# Editing a nanobody against the LytR LytTR domain

A glutamate sits in a loop just ahead of a short strand, offering a binder both a negative charge and a backbone carbonyl. It belongs to the target, the HTH LytTR-type domain of the sensory transduction protein LytR from Streptococcus agalactiae serotype V. None of the nanobodies here has been made or tested; their structures and binding outcomes are all computed.

Target sequence: LTLTLSDRSVVVKMQDIVAASVEDGELTVSTVQKTYTIRKTLNWFKSRAVAPYFLQIHRNTVINLEMIEEIQPWFNHTLLLIMSNGEKFPVGRSYLKDLNEHLTM

Starting nanobody: QVQLVESGGALVQPGGSLRLSCAASGFTIDTGWSRWYRQAPGKEREWVAGIRGKRGIISYEDSVEGRFTISRDDARNTVYLQMNSLKPEDTAVYYCTKFQFDDSTDIWRSYWGQGTQVTVSS

Predicted complex (target, then binder):
């Protein structure tokens, strides 16, 4: 996966990606070591980073299932994901069913 | 008490094969997710392969697909990684992990073994 930054291009292995999330029109792609920010959408990420281990867990967030370290109960009967790099992501209410199905399959 | 014990790591020539085993105790292997990671000296730990849930959904990182095979034996409560066509870049400590629901806390947790060393050199 090639990420075009404002001053350079970076190649990132898909299996090294922990999460991708969008805030204010900017996509943040995080790995264990580094975080990259580019002006792309979550749909752009989903169309380029096609792998069985990526799952959307929030309207603005995709995570790598193989890098989930812990899942704990969270506010309003939702869940909090803690990733292998220490990042924490709340699971959106409408995404709980799909996540639970992947956890219990 | 959940415990994972890896075995099968060895020194092997390029092109050789090894089978790693991960014996589990304190839970059954057919629930949750089983994974193999590896860590080479001076590098971050990287995911290698996974087998998920009762349906046994399997995935591999690109560089090992076609060469490595993850499997599990539910009767022996053991997960395997068959590694064929080994290359020097496969040299690493290999860890098995288990991602499992803990009924007592309602938390999904990762459990890790101690690792087994695989060295590929001529």
């Amino acid at each position: 996966l090639t990420l075009t930054l404002s001053d350079r291009s970076v190649v990132v292995k898909m299996q090294d990606i922990v999460a991708a999330s969008v805030e204010d029109g900017e996509l943040t792609v995080s790995t264990v070591q580094k975080t990259y920010t580019i002006r792309k959408t979550l749909n752009w990420f989903k169309s380029r980073a096609v792998a069985p281990y990526f799952l959307q867990i929030h309207r603005n967030t995709v995570i790598n299932l193989e890098m989930i370290e812990e899942i704990q109960p969270w506010f309003n009967h939702t869940l909090l994901l803690i990733m292998s790099n220490g990042e924490k992501f709340p699971v959106g209410r409408s995404y709980l069913k799909d996540l639970n199905e992947h956890l219990t399959m | 008490q959940v415990q994972l014990v890896e075995s099968g790591g060895a020194l092997v020539q390029p092109g050789g094969s090894l089978r790693l085993s991960c014996a589990a105790s304190g839970f059954t292997i057919d629930t949750g997710w089983s994974r193999w990671y590896r860590q080479a000296p001076g590098k971050e730990r990287e995911w290698v392969a996974g087998i998920r849930g009762k349906r046994g959904i399997i995935s591999y990182e690109d560089s090992v697909e076609g060469r490595f095979t993850i499997s599990r034996d539910d009767a022996r409560n053991t997960v395997y990684l068959q590694m064929n066509s080994l290359k020097p870049e496969d040299t690493a400590v290999y860890y098995c992990t288990k991602f499992q629901f803990d009924d007592s806390t309602d938390i999904w947790r990762s459990y890790w073994g101690q690792g087994t060393q695989v060295t590929v050199s001529s």

Numbering runs sequentially along each chain, without an antibody scheme. The glutamate is target E66, met by binder R35, Y37, W47 and R52. The binder's CDR3 follows the target strand from E69 to Q72, and its CDR2 reaches the target's last residue, M105. Each step edits the baseline, the best binder so far.

## Step 1. R35H and R109N

Binder R35, in CDR1, forms a salt bridge with target E66 and hydrogen-bonds to the backbone of L65, E66 and I68. Binder R109, in CDR3, pairs with target E70. Do these edits make a weaker binder?

Yes, weaker in the prediction. The pose changes, H35 only grazes target E70 and I71, and N109 makes no lasting contact. Histidine is probably too short to replace arginine's bonds, though either edit could contribute.

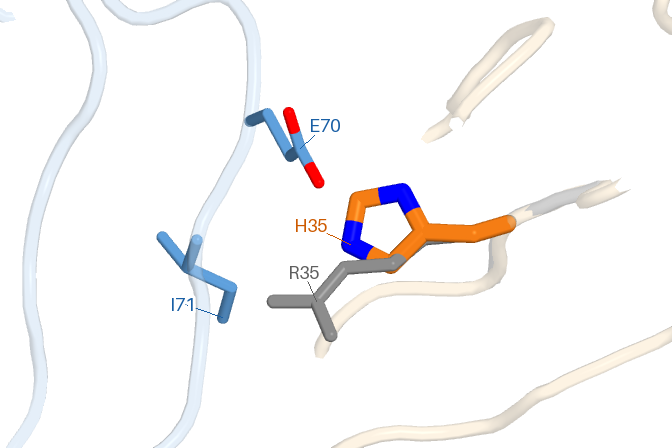
R35H near target E70 and I71, with the old binder laid onto the new pose (old side chain gray, new one orange, target residues blue). Here and below, any dashes link polar atoms that lie close in one sampled model; some don't hold up in repeat predictions, and the text doesn't count them.

## Step 2. G53I and R109Y

Binder G53, in CDR2, brushes target M105, while R109 has its salt bridge to target E70. Do the edits improve recognition?

No; predicted recognition is essentially unaffected, and the baseline stays. I53 finds no stable contact, and Y109 skims target E69 and E70. The salt bridge looks dispensable, although new hydrogen bonds from binder W33 and E44 may compensate.

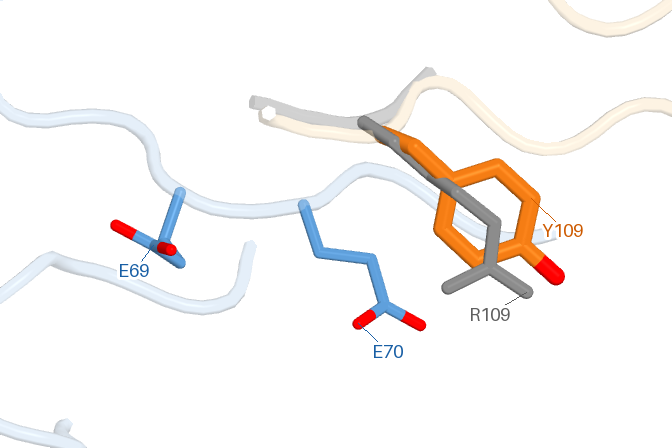
R109Y beside target E69 and E70.

## Step 3. R35W, G53L and K54M

Binder R35 holds the target's E66 loop, G53 lies lightly against target M105, and K54 shares a backbone hydrogen bond with that methionine. Does binding get worse or better?

Far worse, the prediction says. No reliable pose emerges, so contacts cannot explain the loss. A bulky ring plausibly suits the loop's carbonyls poorly, but R35W is not tested alone.

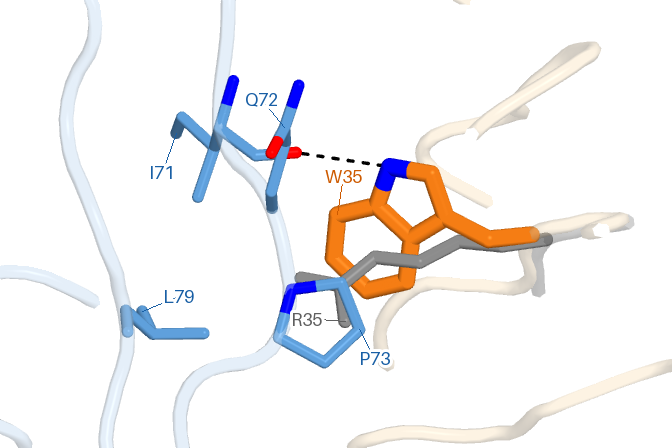
R35W with target I71, Q72, P73 and L79, the old binder laid onto the new pose.

## Step 4. F99W

Binder F99, in CDR3, rests against target I68, E69 and I71. Is a larger ring a help, a hindrance or neither?

Neither, as modelled, and the edit is dropped. W99 additionally reaches target E70 and L103, but binder R35 loses its bonds to the backbone of target L65 and I68. The gains and losses may cancel.

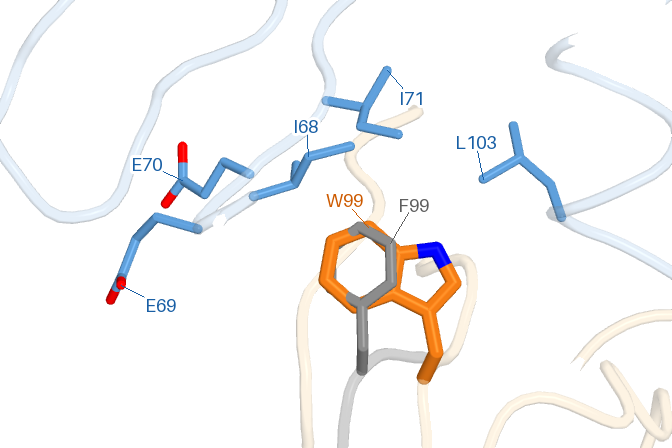
F99W among target I68, E69, E70, I71 and L103.

## Step 5. R35K

Binder R35 engages both the charge of target E66 and the surrounding backbone. With lysine, is binding stronger or weaker?

Neither; it is predicted to be about equal, so arginine stays. K35 keeps only a bond to the backbone of target E66. That so much can go suggests a long, positive donor matters more than arginine's exact network.

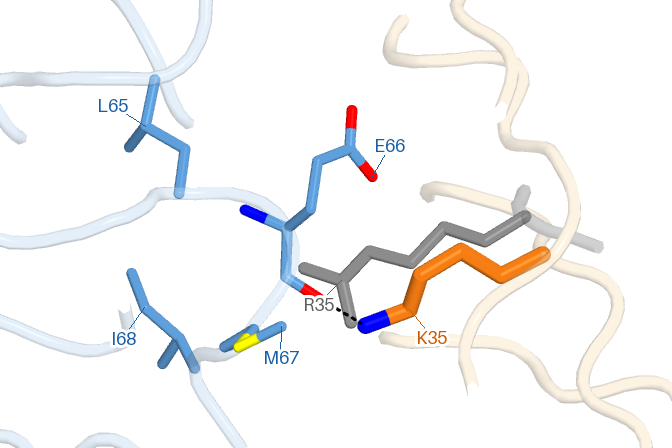
R35K beside target L65, E66, M67 and I68.

## Step 6. F99L

Leucine replaces the binder ring that lies on target I68, E69 and I71. Does this weaken the binder?

Not at all: predicted binding is far stronger, and this becomes the baseline. L99 rests on target I68 alone, and binder W33 gains contact with target H102. The contacts do not readily explain so large a gain; perhaps a smaller hydrophobic side chain lets its neighbors settle better.

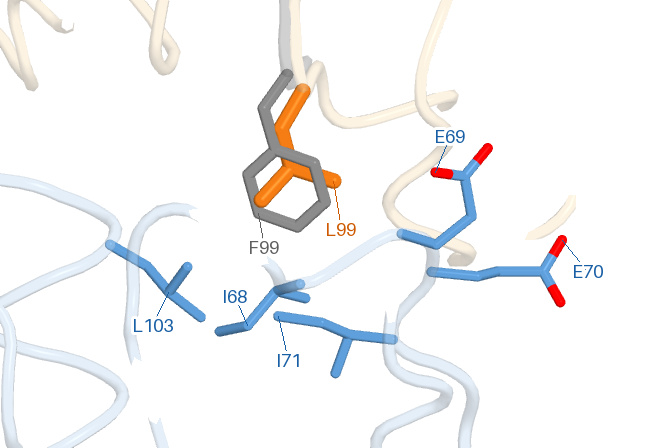
F99L among target I68, E69, E70, I71 and L103.

## Step 7. L99I, D106Q and W108M

In CDR3, L99 touches target I68, and D106 grazes target I71 and P73. Binder W108 pairs backbones with target I71 and leans on I71 and L103. Is recognition improved?

No, computed recognition worsens greatly. The binder adopts another pose, with I99 against target I71, Q72, P73 and L79, and M108 bonded to the backbone of target H77. Losing the large ring or branching position 99 nearer the backbone may unseat CDR3.

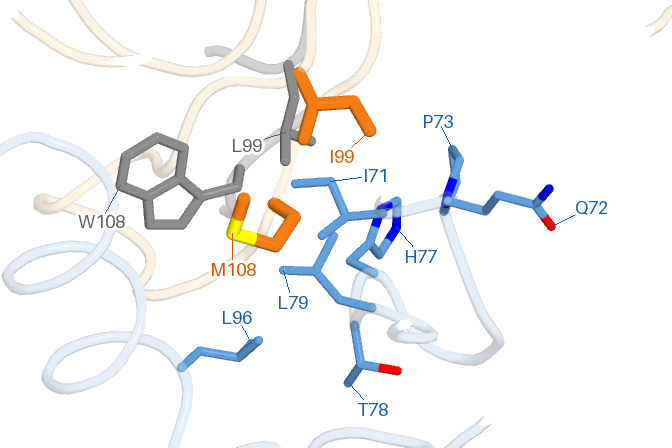
W108M and L99I with target I71, Q72, P73, H77, T78, L79 and L96, the old binder laid onto the new pose.

## Step 8. S110T

Binder S110, in CDR3, hydrogen-bonds to the backbone of target E69 through both its backbone and its hydroxyl. Is binding worse or better with threonine?

Most likely neither, by the prediction, and the baseline stands. T110 keeps those bonds and adds one to the backbone of target I68. The shared hydroxyl probably makes the two residues interchangeable here.

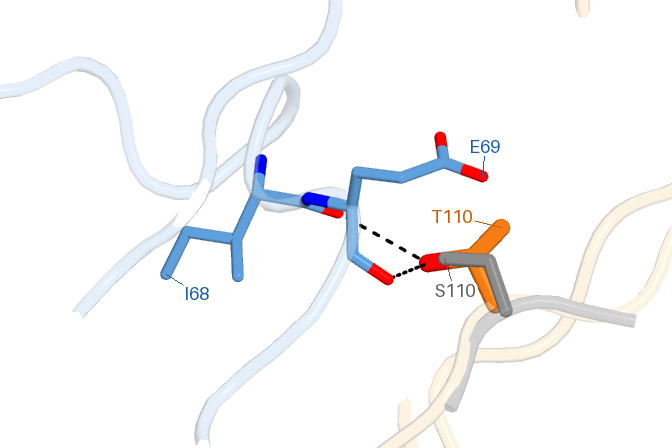
S110T beside target I68 and E69.

## Step 9. R35I, G53L and L99V

Binder R35 bonds to the target's E66 loop, G53 brushes target M105, and L99 sits on target I68. What is the verdict: help, hindrance or neither?

A severe predicted hindrance, with no trustworthy pose to inspect. Isoleucine offers neither charge nor a side-chain donor, which fits the earlier results at position 35, but the other edits may share the blame.

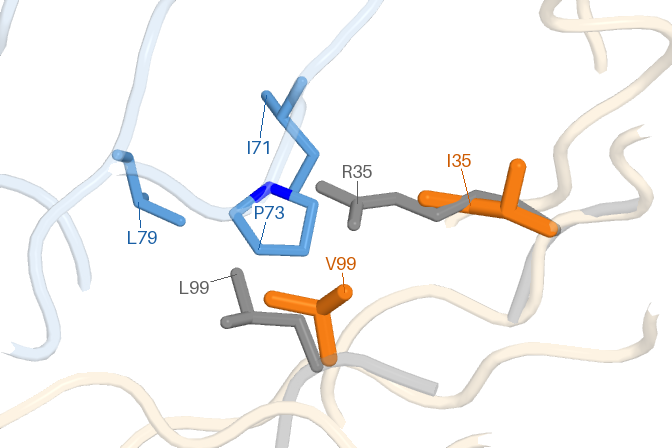
R35I and L99V with target I71, P73 and L79, the old binder laid onto the new pose.

## Step 10. R52K and I107Y

Binder R52, in CDR2, forms a salt bridge with target E66 and bonds to the backbone of target P52. In CDR3, I107 lies on target E70 and Q72. Stronger or weaker?

Much weaker, as modelled. Y107 adds contact with target P73, but K52 merely skims target L65, H102 and M105, and binder R35 also loses its salt bridge. Lysine may lack the reach and spread of donors needed here, though the tyrosine could also cost something.

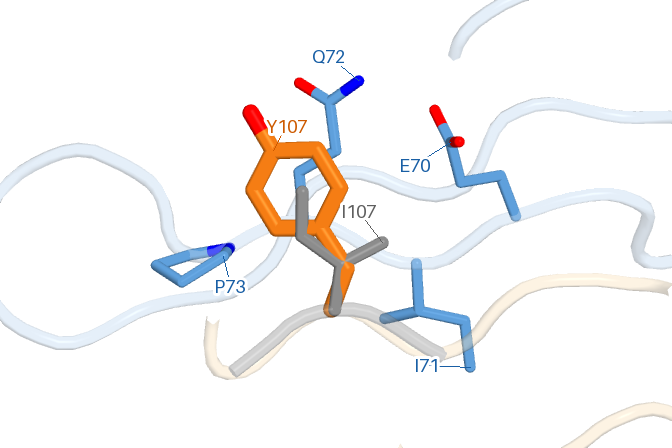
I107Y along target E70, I71, Q72 and P73.

## Step 11. R55F, I107Y and S110N

Binder R55, in CDR2, lies against target M105 and pairs backbones with it. I107 covers target E70 and Q72, and S110 bonds to the backbone of target E69. Is the edited binder weaker?

Yes, it is expected to be weaker. F55 loses steady contact, Y107 again reaches target P73, and the side chain of N110 bonds to that of target E69 instead of its backbone. The loosened hold on the target's end may matter, but no edit is isolated.

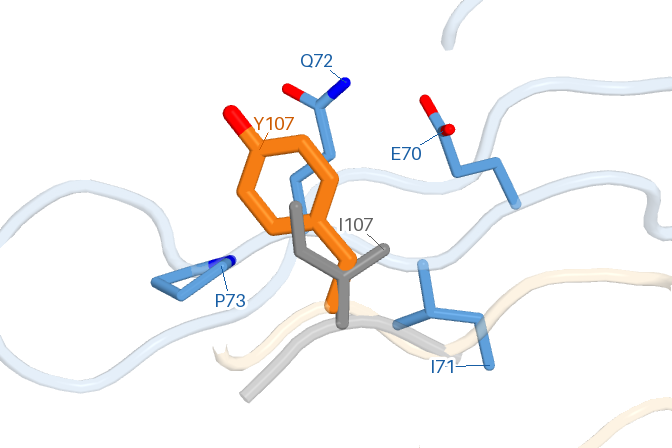
I107Y beside target E70, I71, Q72 and P73.

## Step 12. F101L and S110T

Binder F101, in CDR3, has no lasting target contact, while S110 bonds to target E69. Does this pair improve recognition?

No; modelled recognition is about unchanged, and neither edit is kept. L101 also stays off the target, and T110 again adds a bond to the backbone of target I68. Position 101 appears to contribute little.

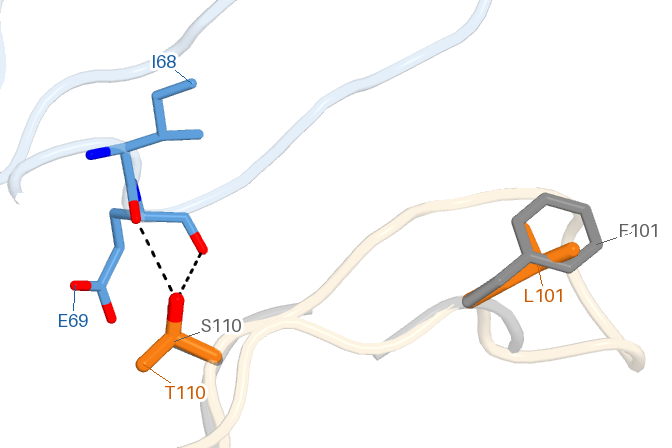
S110T and F101L with target I68 and E69.

## Step 13. W33I and S110P

Binder W33, in CDR1, spreads over target L65, I68, H102 and L103, and S110 hydrogen-bonds to target E69. Does binding get worse or better?

Slightly better, according to the prediction, and both edits enter the baseline. I33 touches only target L103. P110, lacking an amide hydrogen and a hydroxyl, simply rests on target E69. New bonds from binder G32 to target L103 and from binder R52 to target H102 may outweigh the losses.

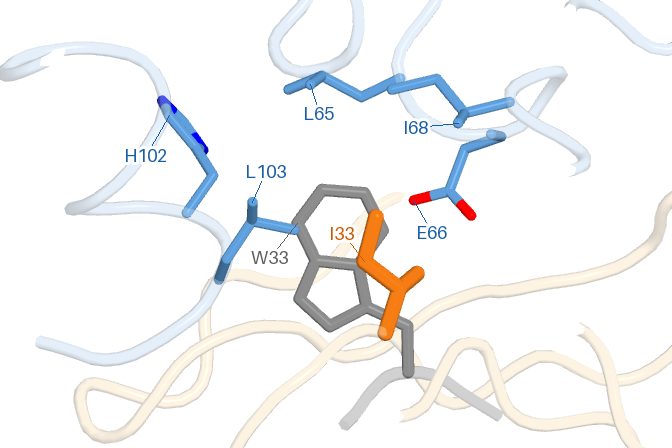
W33I among target L65, E66, I68, H102 and L103.

## Step 14. R52I, K54S and I57L

In CDR2, R52 engages target P52, L65, E66 and H102, K54 lies on target M105, and I57 grazes target H102. Help, hindrance or neither?

A large hindrance to predicted binding. In an altered pose, I52 meets target I71 and L103, S54 bonds to target L103 and T104, and L57 touches target I68. Losing arginine's polar bonds is a plausible cause, consistent with step 10.

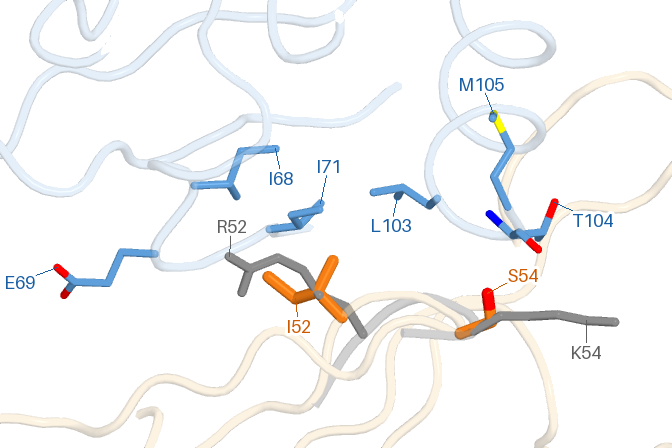
R52I and K54S with target I68, E69, I71, L103, T104 and M105, the old binder laid onto the new pose.

## Step 15. K54R

Binder K54 rests against target M105. Which word fits binding with arginine, stronger or weaker?

Neither; the two are computed to be about equal, and lysine stays. R54 keeps that contact and adds a backbone bond with target T104. Either long side chain seems able to lie along the methionine.

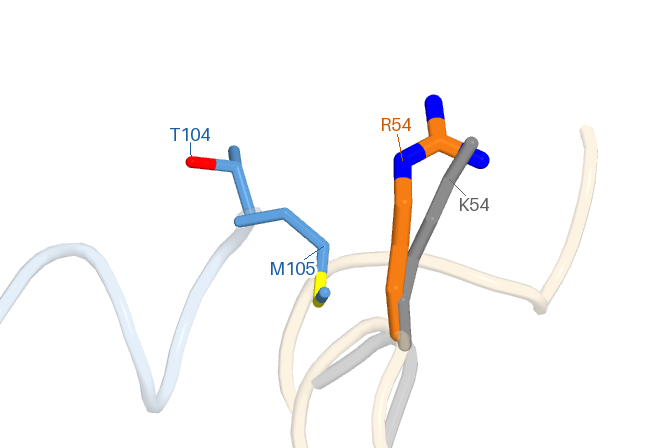
K54R beside target T104 and M105.

## Step 16. D103E, D106G and P110T

In the binder's CDR3, D103 has no stable contact, D106 brushes target I71 and P73, and P110 rests on target E69. Do these edits weaken binding?

No, predicted binding is stronger, and all three are carried forward. E103 and G106 engage no more than their predecessors, while T110 bonds to the backbone of target I68 and E69. Binder R55 gains bonds to target M105, and binder R52 loses its salt bridge. Restored strand pairing may help, but so may glycine's flexibility.

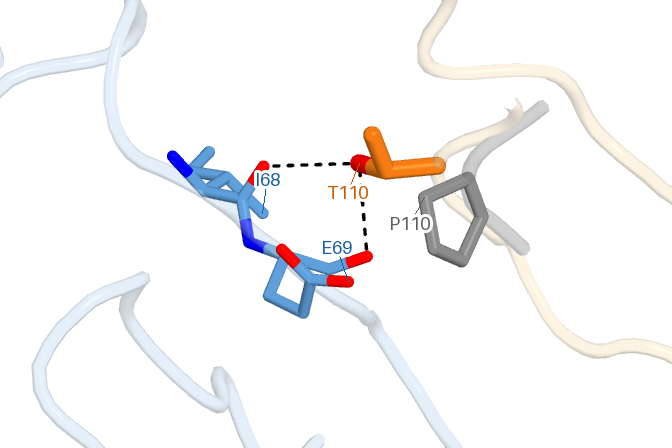
P110T beside target I68 and E69.

## Step 17. R52N and K54M

Binder R52 now bonds to the backbone of target P52 and H102 and lies against L65 and H102. Binder K54 pairs backbones with target T104 and M105. Does recognition improve?

No, it worsens sharply in the prediction. N52 keeps only the bond to target H102, and M54 touches target T104 and M105 without the backbone bonds. Asparagine is probably too short to span the site, though K54M may contribute.

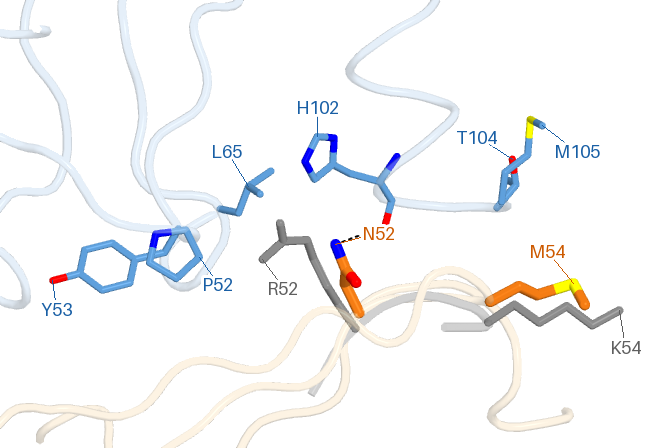
R52N and K54M with target P52, Y53, L65, H102, T104 and M105.

## Step 18. I58T

Binder I58, in CDR2, makes only glancing contact with target P52. Is binding worse or better with threonine?

Most likely neither, as computed, so the baseline holds. T58 is just as loosely engaged, which suggests a tolerant position at the rim.

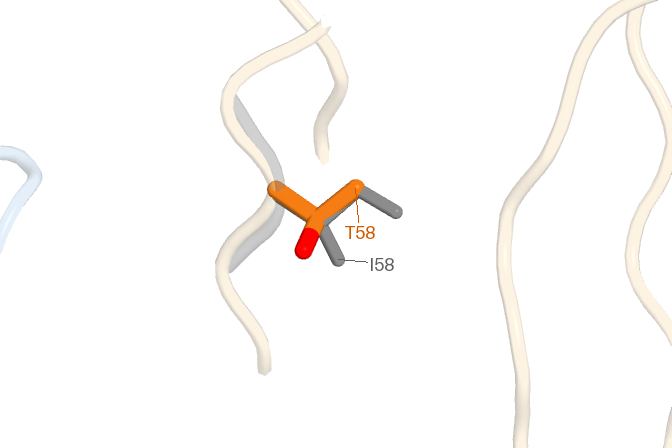
I58T, with no target residue close enough to be drawn.

## Step 19. W108Y and T110N

Binder W108 covers target I71, L103 and T104 and pairs backbones with I71. Binder T110 bonds to the backbone of target I68 and E69. Are the edits a help, a hindrance or neither?

A predicted hindrance, and they are dropped. Y108 loses contact with target T104. N110 keeps its backbone pairing, but its side chain bonds to the carboxylate of target E69 instead of the target backbone. The smaller ring, the lost hydroxyl at 110, or both may be responsible.

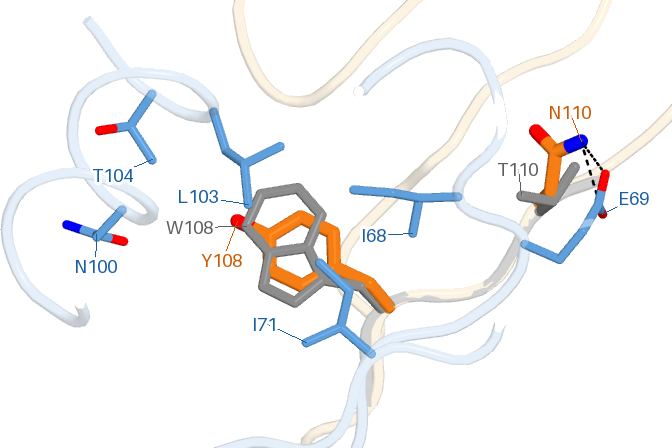
W108Y and T110N with target I68, E69, I71, N100, L103 and T104.

## What the target wants

The best design is the baseline from step 16, predicted to bind far better than the start. Its net edits are W33I, F99L, D103E, D106G and S110T.

Final nanobody: QVQLVESGGALVQPGGSLRLSCAASGFTIDTGISRWYRQAPGKEREWVAGIRGKRGIISYEDSVEGRFTISRDDARNTVYLQMNSLKPEDTAVYYCTKLQFDESTGIWRTYWGQGTQVTVSS

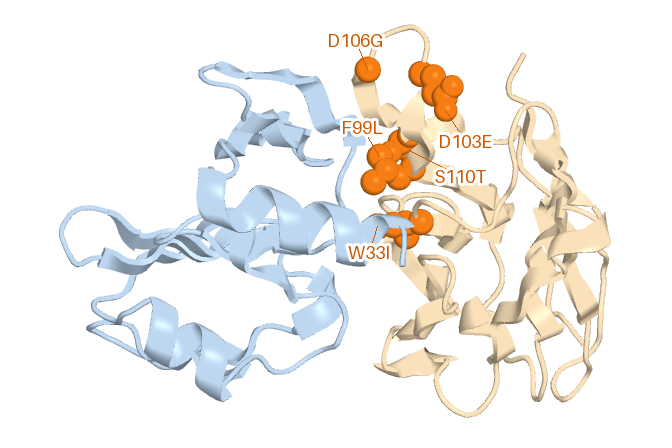
The whole final complex, with the target pale blue, the binder pale orange and the side chains that differ from the start as orange spheres.

Around the target's E66 loop, the predictions favor long, positive hydrogen-bond donors: arginine or lysine at binder position 35, and arginine at 52. Both arginines end up bonding to target backbone, while binder Y37 and W47, never edited, also hold target E66.

Against the target's hydrophobic L65, I68, I71 and L103, they favor leucine at binder position 99, the only large gain traced to a single edit, along with tryptophan at 108. Isoleucine is accommodated at 33. Along the target strand, serine or threonine suits binder position 110, though proline is tolerated. Binder K54 and R55 hold the target's end largely through backbone bonds, and positions 58, 101 and 109 appear more forgiving.

The predictions disfavor designs with an uncharged residue at binder position 35, a replacement for R52 or W108, isoleucine or valine at 99, tyrosine at 107, or asparagine at 110. Each of these warnings comes from combined edits, so none is pinned to one residue alone.